Reworking a nanobody against dolichyl-phosphate beta-glucosyltransferase

An arginine in a surface loop was the most distinctive feature of this site, because three neighboring side chains of the binder converged on it. The target was dolichyl-phosphate beta-glucosyltransferase, possibly a single domain of it, an enzyme that transfers glucose onto a lipid carrier. The binder was a nanobody, a single antibody domain that makes most of its contacts through three loops, CDR1 to CDR3. Structures and outcomes alike were computed by models, and no experiment has tested them.

Target sequence: MLKKDNEKPGNVSLVIPAYNEENRIKNVMTRYLDFFPGFELIVVCDGTDNTASIVKEFMNKYPQIKLLEFNERLGKGKGIIEGMKIARGNKIGFVDSDESIDPGDVGKMVDALSGADGVIASRRLKQSRVLIKQSLMRRISSKAFNILVNIIFNLGFEDTQCGAKFFRKEAISDVLNDLKTKEFEFDVELLWKLKTKGYNVVEYPITWKHSEGSSFSLFNGPKMIFSLLKVRLWG
Starting nanobody sequence: QVQLVESGGGLVQAGGSLRLSCAASGFTISDSFSAWYRQAPGKEREWVAAIYWDGDEKKYADSVKGRFTISRDNAKNTVYLQMNSLKPEDTAVYYCYVWGRRSYWGQGTQVTVSA

This is the structural model for those sequences.
């Protein structure tokens, strides 16, 4: 009879990249600490506002919080890489600091790692729920991007860009030093390199809402295609 | 049934030492995040020391750095807090905290440091 291994204390490290998030970071940390008091939270601050100061106040109350401060803009990808380098958990992941994803779904994603090397959130599965939709233009651009990614990389995912992803430590450690990209291509590079090494990554349906942030912007199509091809050929 | 039992508290003169123990039953404490918290009368509960699930990384509140040491004995399924150079302001109820999918708290053990 097996011991209750699935009831072992969680060894989960959660990386939260936080560029100038002084208005959101308090709520994000509070929600995740309420749901998962024993997660190691690694906040990576590369901005110039009060985000780091707010995190330091939380560290006085929560020993499970770690803060990495940088005096230069790293970009999402490098911020995640730096956070993951110090992660001590057997399960390591990241979430965006924009409050779009319910922490309860994060818990279910982490549980799904019992059957996969990686679990990524998806807004586009049949069981997914999108409570607040993006603009029509953003939805069209997102679908076009996904088609392009699948043409170039043959990943087979419906949604590579959703802001919560979790991995077994051994899988992420195997690719972490090879990741080079900083922005939107980071998620694609990560998933492609994991697939290339034979790791099993699955999508998980989540409840998601669009978070209003800055003004709408579109990527330059040719630049996007070139960036993705560059990853595929030299990544 | 998960249970955490603290022991080792008591009355001690300033400058003295105590060793608190937190024995776990109903689950295995190895590979767990564990911490000691304390609550002085009229104050909020505050963390004092923590030991991460790999056993190698330890953190201490600034007020106790250099004086307190957290450790874990996996064979005895027990977390310890060695408290040296005790001060009257260390007087509090000390609580063991161990974390899994749920938070588990002990009942607390009183530490009183007299001048």

Numbering ran sequentially along each chain, not by an antibody scheme. The arginine was the target's R88. In the starting design, CDR2 reached it with W53, D54 and E57. Close by, the target's strands offered E40 and K66, an acid and a base, which the binder's Y52 also touched. The binder's W47, A50 and K59 lay against the stretch from N60 to I65, and F33 of CDR1 met Q64. CDR3 covered another edge, with W99 against G10, P37 and G38, and R101 paired with D111. Each variant below was compared with the parent, the best design up to that point.

1. The first variant carried D54Q, in CDR2. D54 had formed a salt bridge with the target's R88. The substitution was predicted to leave binding about unchanged, so the parent stayed as it was. Q54 made only slight contact with R88, and the binder's D31 lost its packing against K8. Glutamine has no charge to pair with arginine, but E57 still did, which may be why the loss cost so little.

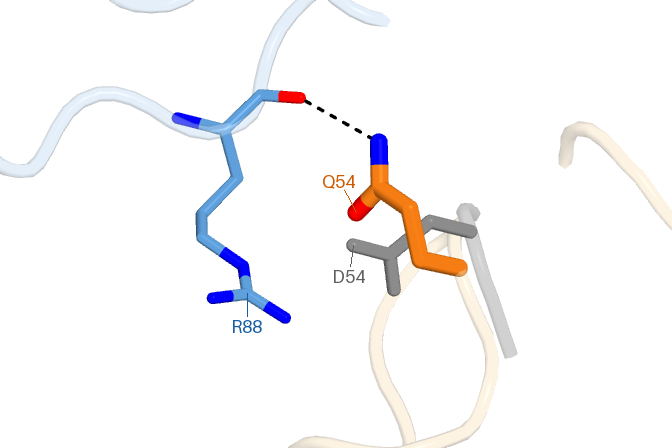
Close-up of D54Q, with the old side chain in gray, the new one in orange and the target's R88 in blue. These views use one predicted model apiece and draw its polar contacts as dashes; the text follows the consensus of the predictions, so the two can differ.

2. Next came W53H, also in CDR2. W53 had lain against the target's N11, E40, R88 and G89, and its side chain had hydrogen-bonded to the backbone of R88. In the prediction this variant came out level with the parent, which was kept. H53 packed only on N11 and hydrogen-bonded to the backbone of G38, while Y52 gained contact with Q64 and D31 lost K8. Histidine is smaller than tryptophan but still aromatic and able to hydrogen-bond, a plausible reason for the even result.

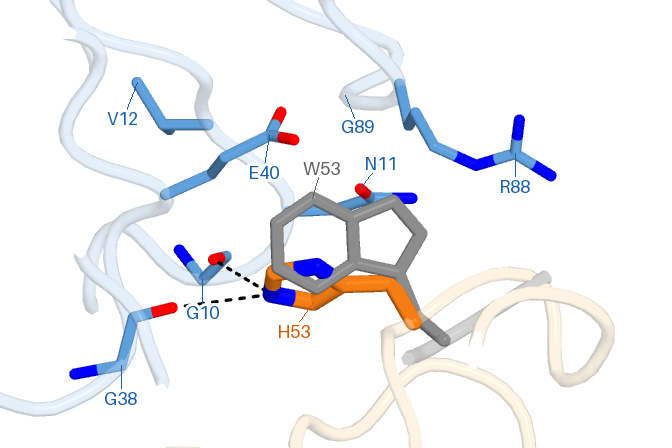
Close-up of W53H beside the target's G10, N11, V12, G38, E40, R88 and G89.

3. W53P tested the same position, replacing the same broad contact with N11, E40, R88 and G89. It ranked far worse than the parent, which was retained. The model could not settle on a reliable placement for this complex, so no new contacts can be read from it. Proline has no aromatic ring and also restricts the backbone; either could have contributed.

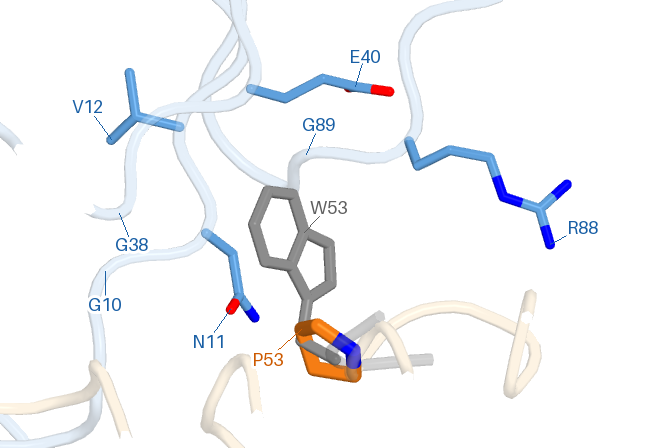
Close-up of W53P, laid onto the earlier design's pose, with the target's G10, N11, V12, G38, E40, R88 and G89.

4. G100D moved to CDR3, where G100 had come only marginally near the target's P9. The variant was predicted to bind about as well as the parent, and the parent was not replaced. D100 made no lasting contact with the target, though the neighboring R101 now packed on P9. A side chain that does not engage the target would be expected to change little.

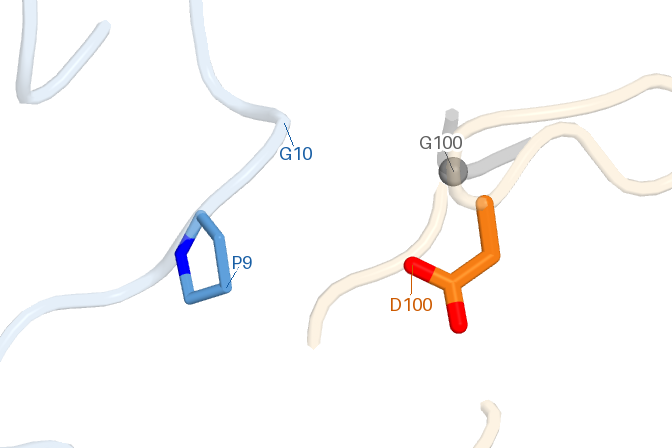
Close-up of G100D, with the target's P9 and G10.

5. G26A altered the start of CDR1, at a glycine that had no steady contact with the target. Predicted binding was essentially the same, and the parent carried on. A26 made no steady contact either. The edit added only a small methyl group away from the interface, which fits the flat result.

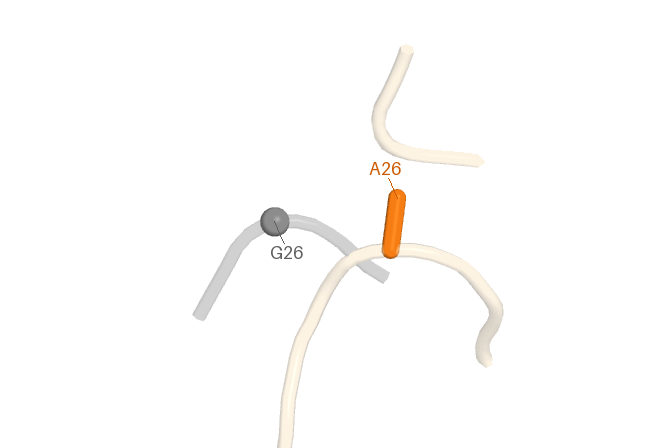
Close-up of G26A, where no target residue lies close enough to be drawn.

6. R101N replaced a CDR3 arginine that had formed a salt bridge with the target's D111. The variant ranked level with the parent, which remained in place. N101 had no steady contact with the target, so the charge pair had vanished without a visible penalty. Charged groups must give up water to pair, and that cost may have offset much of what the bridge offered.

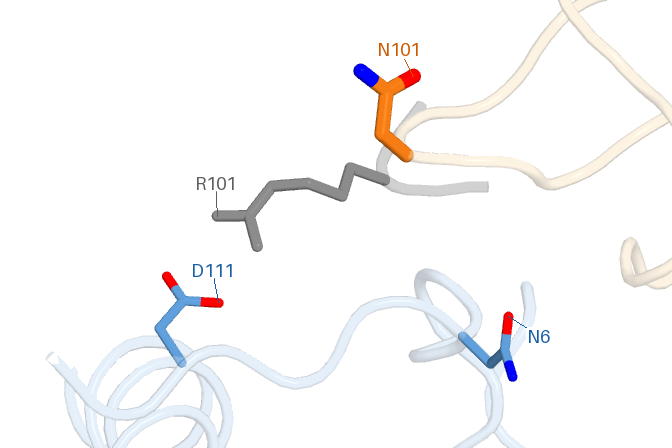
Close-up of R101N, with the target's N6 and D111.

7. W99N, again in CDR3, removed a tryptophan that had packed on the target's G10, P37 and G38. No clear change in binding was predicted, and the parent was kept. N99 still packed on G38 and its side chain hydrogen-bonded to the backbone of P37, while the binder's own Y37 gained a hydrogen bond to the backbone of K61. These polar contacts may have made up for the lost aromatic surface.

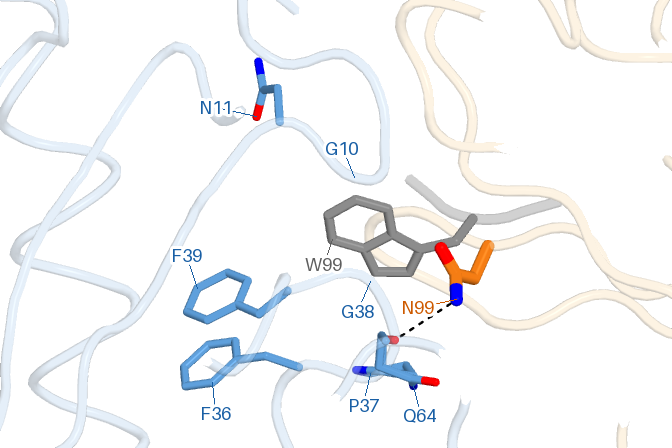
Close-up of W99N, with the target's G10, N11, F36, P37, G38, F39 and Q64.

8. W53Q returned to CDR2 and to the tryptophan spread over N11, E40, R88 and G89. It was predicted to diminish binding greatly, and the parent stood. No dependable arrangement of the complex emerged, leaving the new side chain's contacts unknown. Glutamine can hydrogen-bond, as histidine can, but it lacks an aromatic ring, which suggests that the ring mattered here.

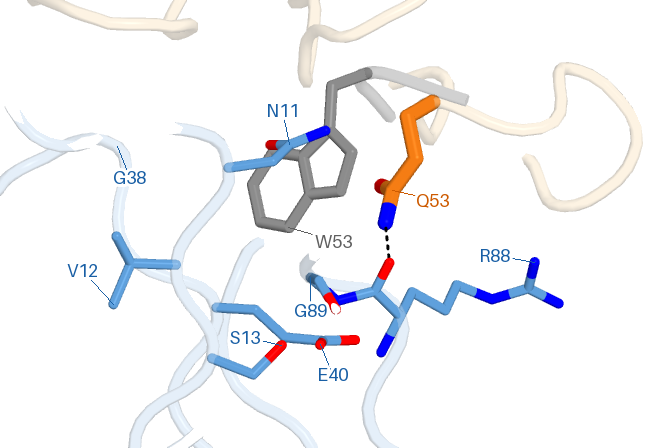
Close-up of W53Q, with the target's N11, V12, S13, G38, E40, R88 and G89.

9. E57P changed a CDR2 glutamate that had formed salt bridges with both K66 and R88 of the target, despite sitting near the like-charged E40. The variant came out far behind in the prediction, so the parent was unchanged. Its pose was too uncertain to interpret. Proline removes the negative charge and stiffens the backbone, and this single variant cannot separate the two effects.

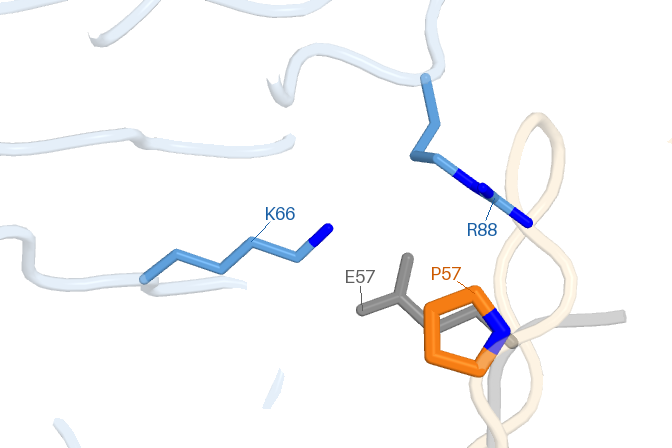
Close-up of E57P, laid onto the earlier design's pose, with the target's K66 and R88.

10. W53F kept an aromatic ring at position 53 but made it smaller, in place of the tryptophan that had covered N11, E40, R88 and G89 and bonded to the backbone of R88. This variant was predicted to boost binding, and it became the new parent. F53 packed on the same four residues and also on V12, without the hydrogen bond. Y52 gained contact with Q64, and D31 lost K8. A compact, nonpolar ring may simply have suited this surface better.

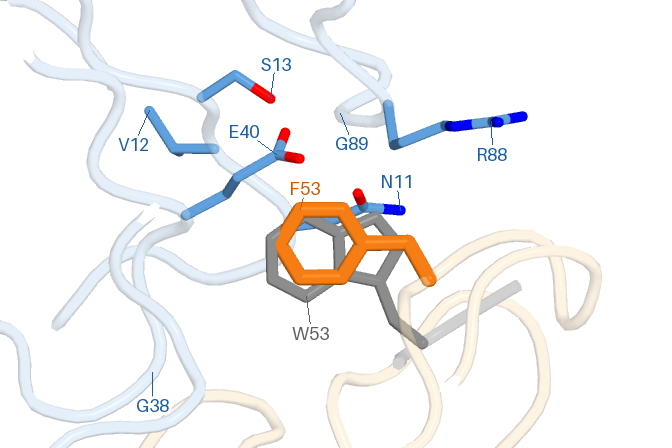
Close-up of W53F, with the target's N11, V12, S13, G38, E40, R88 and G89.

11. G100K was made on the parent carrying F53. G100 had only grazed the target's P9 and G10. The substitution was predicted to stabilize the complex, so K100 was carried forward alongside F53. Yet K100 itself had no steady contact with the target. Around it, R101 packed on E7 and formed a salt bridge with it, and W47 gained a hydrogen bond to the backbone of M59. Meanwhile, the D31 backbone lost its hydrogen bond to N11, Y52 lost Q64 and W99 lost F36. The new charge pair at R101 may have helped, but the contacts do not show how the lysine brought it about.

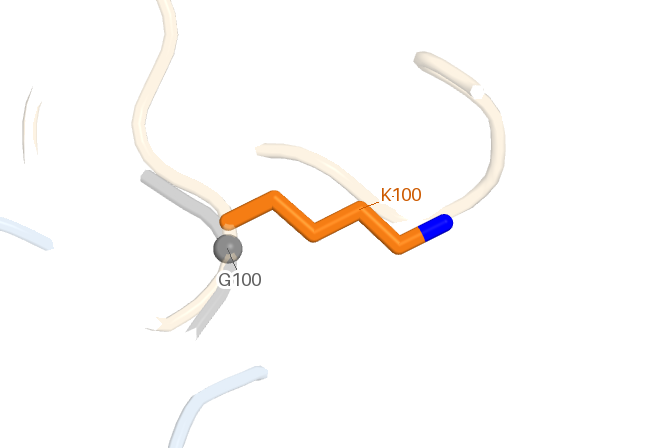
Close-up of G100K, where no target residue lies close enough to be drawn.

12. D31G, in CDR1, removed an aspartate that only brushed the target's N11 in the current parent. The variant ranked worse, and the parent kept D31. G31 touched N11 just as lightly. The differences lay elsewhere: W47 lost its bond to M59, Y52 lost K66 and E57 no longer packed on R88, although Y52 gained packing and a hydrogen bond at Q64. Direct contacts do not explain the drop; glycine's extra flexibility may have disturbed the loop.

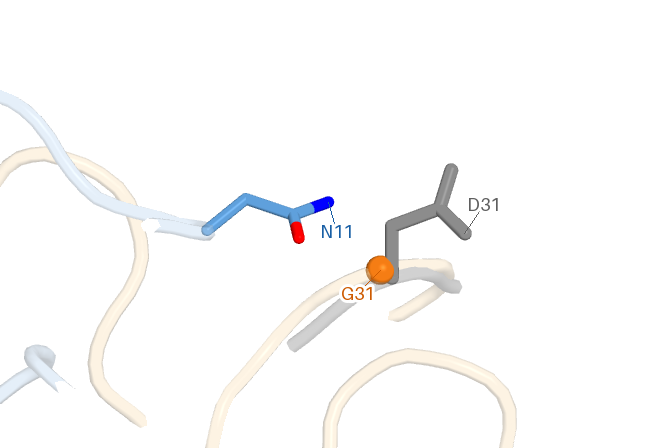
Close-up of D31G, with the target's N11.

13. Y52F took a single hydroxyl group off a CDR2 tyrosine. Y52 had packed on the target's E40 and K66 and hydrogen-bonded to the backbone of P63. The variant came out ahead in the prediction, and F52 joined F53 and K100 in the new parent. F52 gave up the hydrogen bond but held E40 and K66 and added Q64. E57 also packed on K66, and R101 now paired with D111. The ring's packing may have been worth more than the hydroxyl, which is costly to bury.

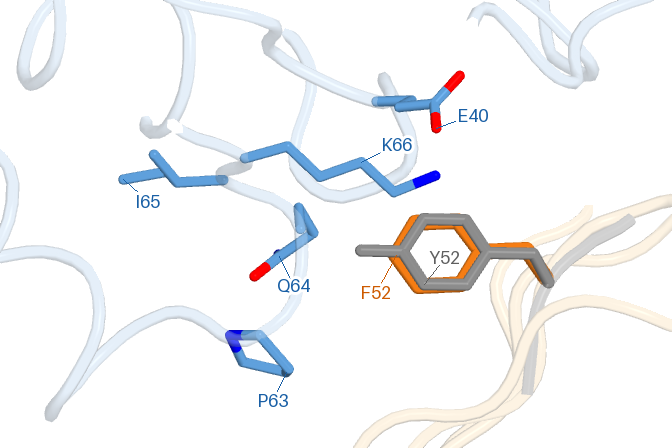
Close-up of Y52F, with the target's E40, P63, Q64, I65 and K66.

14. F53H put histidine in place of the phenylalanine that packed on N11, V12, E40, R88 and G89. It was predicted to destabilize the complex, and the parent kept F53. H53 packed only on N11, though its side chain hydrogen-bonded to the backbones of N11 and G38. F33 lost P63 and F52 lost K66. Histidine had matched tryptophan here earlier; against phenylalanine, its polar bonds apparently did not repay the lost packing.

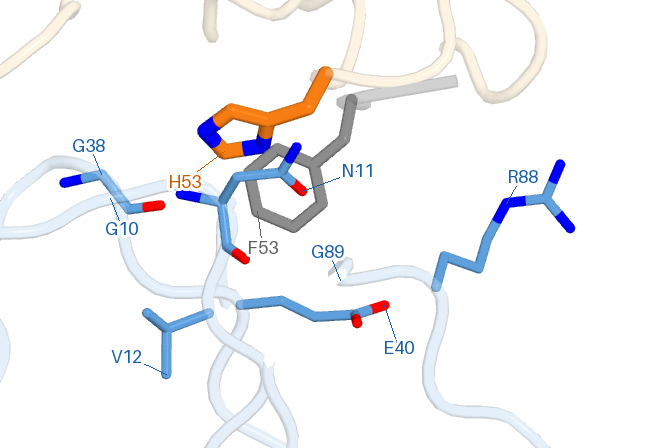
Close-up of F53H, with the target's G10, N11, V12, G38, E40, R88 and G89.

The best design overall was therefore the parent with W53F + G100K + Y52F, predicted to bind far better than the starting nanobody.

Best nanobody sequence: QVQLVESGGGLVQAGGSLRLSCAASGFTISDSFSAWYRQAPGKEREWVAAIFFDGDEKKYADSVKGRFTISRDNAKNTVYLQMNSLKPEDTAVYYCYVWKRRSYWGQGTQVTVSA

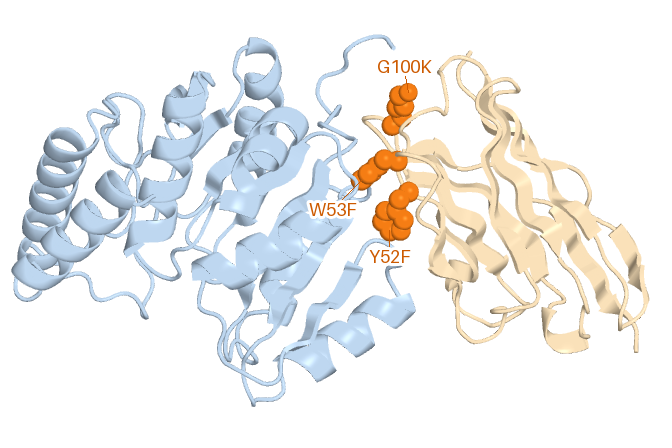
The whole complex, with the target in pale blue, the binder in pale orange and the side chains that differ from the start as orange spheres.

What did this target want from a binder? The predictions favored a CDR2 built around two aromatic rings. At position 53, phenylalanine did best, tryptophan and histidine were serviceable, and glutamine and proline were strongly disfavored. At position 52, phenylalanine was preferred to tyrosine, the only comparison made there.

Charge needed more careful reading. An acid at position 57 suited K66 and R88, and proline should be avoided there, though whether charge or backbone freedom mattered more stayed open. The acid at position 54 seemed dispensable while E57 remained.

In CDR3, lysine at position 100 was favored for reasons the contacts leave unclear, while aspartate, tried on an earlier parent, made no difference. W99 and R101 each tolerated asparagine in the starting design, but neither was retested after R101 had gained its pairing with E7. In CDR1, aspartate was preferred to glycine at position 31, and position 26 was indifferent to alanine. F33, W47, A50 and K59 also lined the predicted interface, but they were never varied, so keeping them is the cautious choice and not a tested lesson.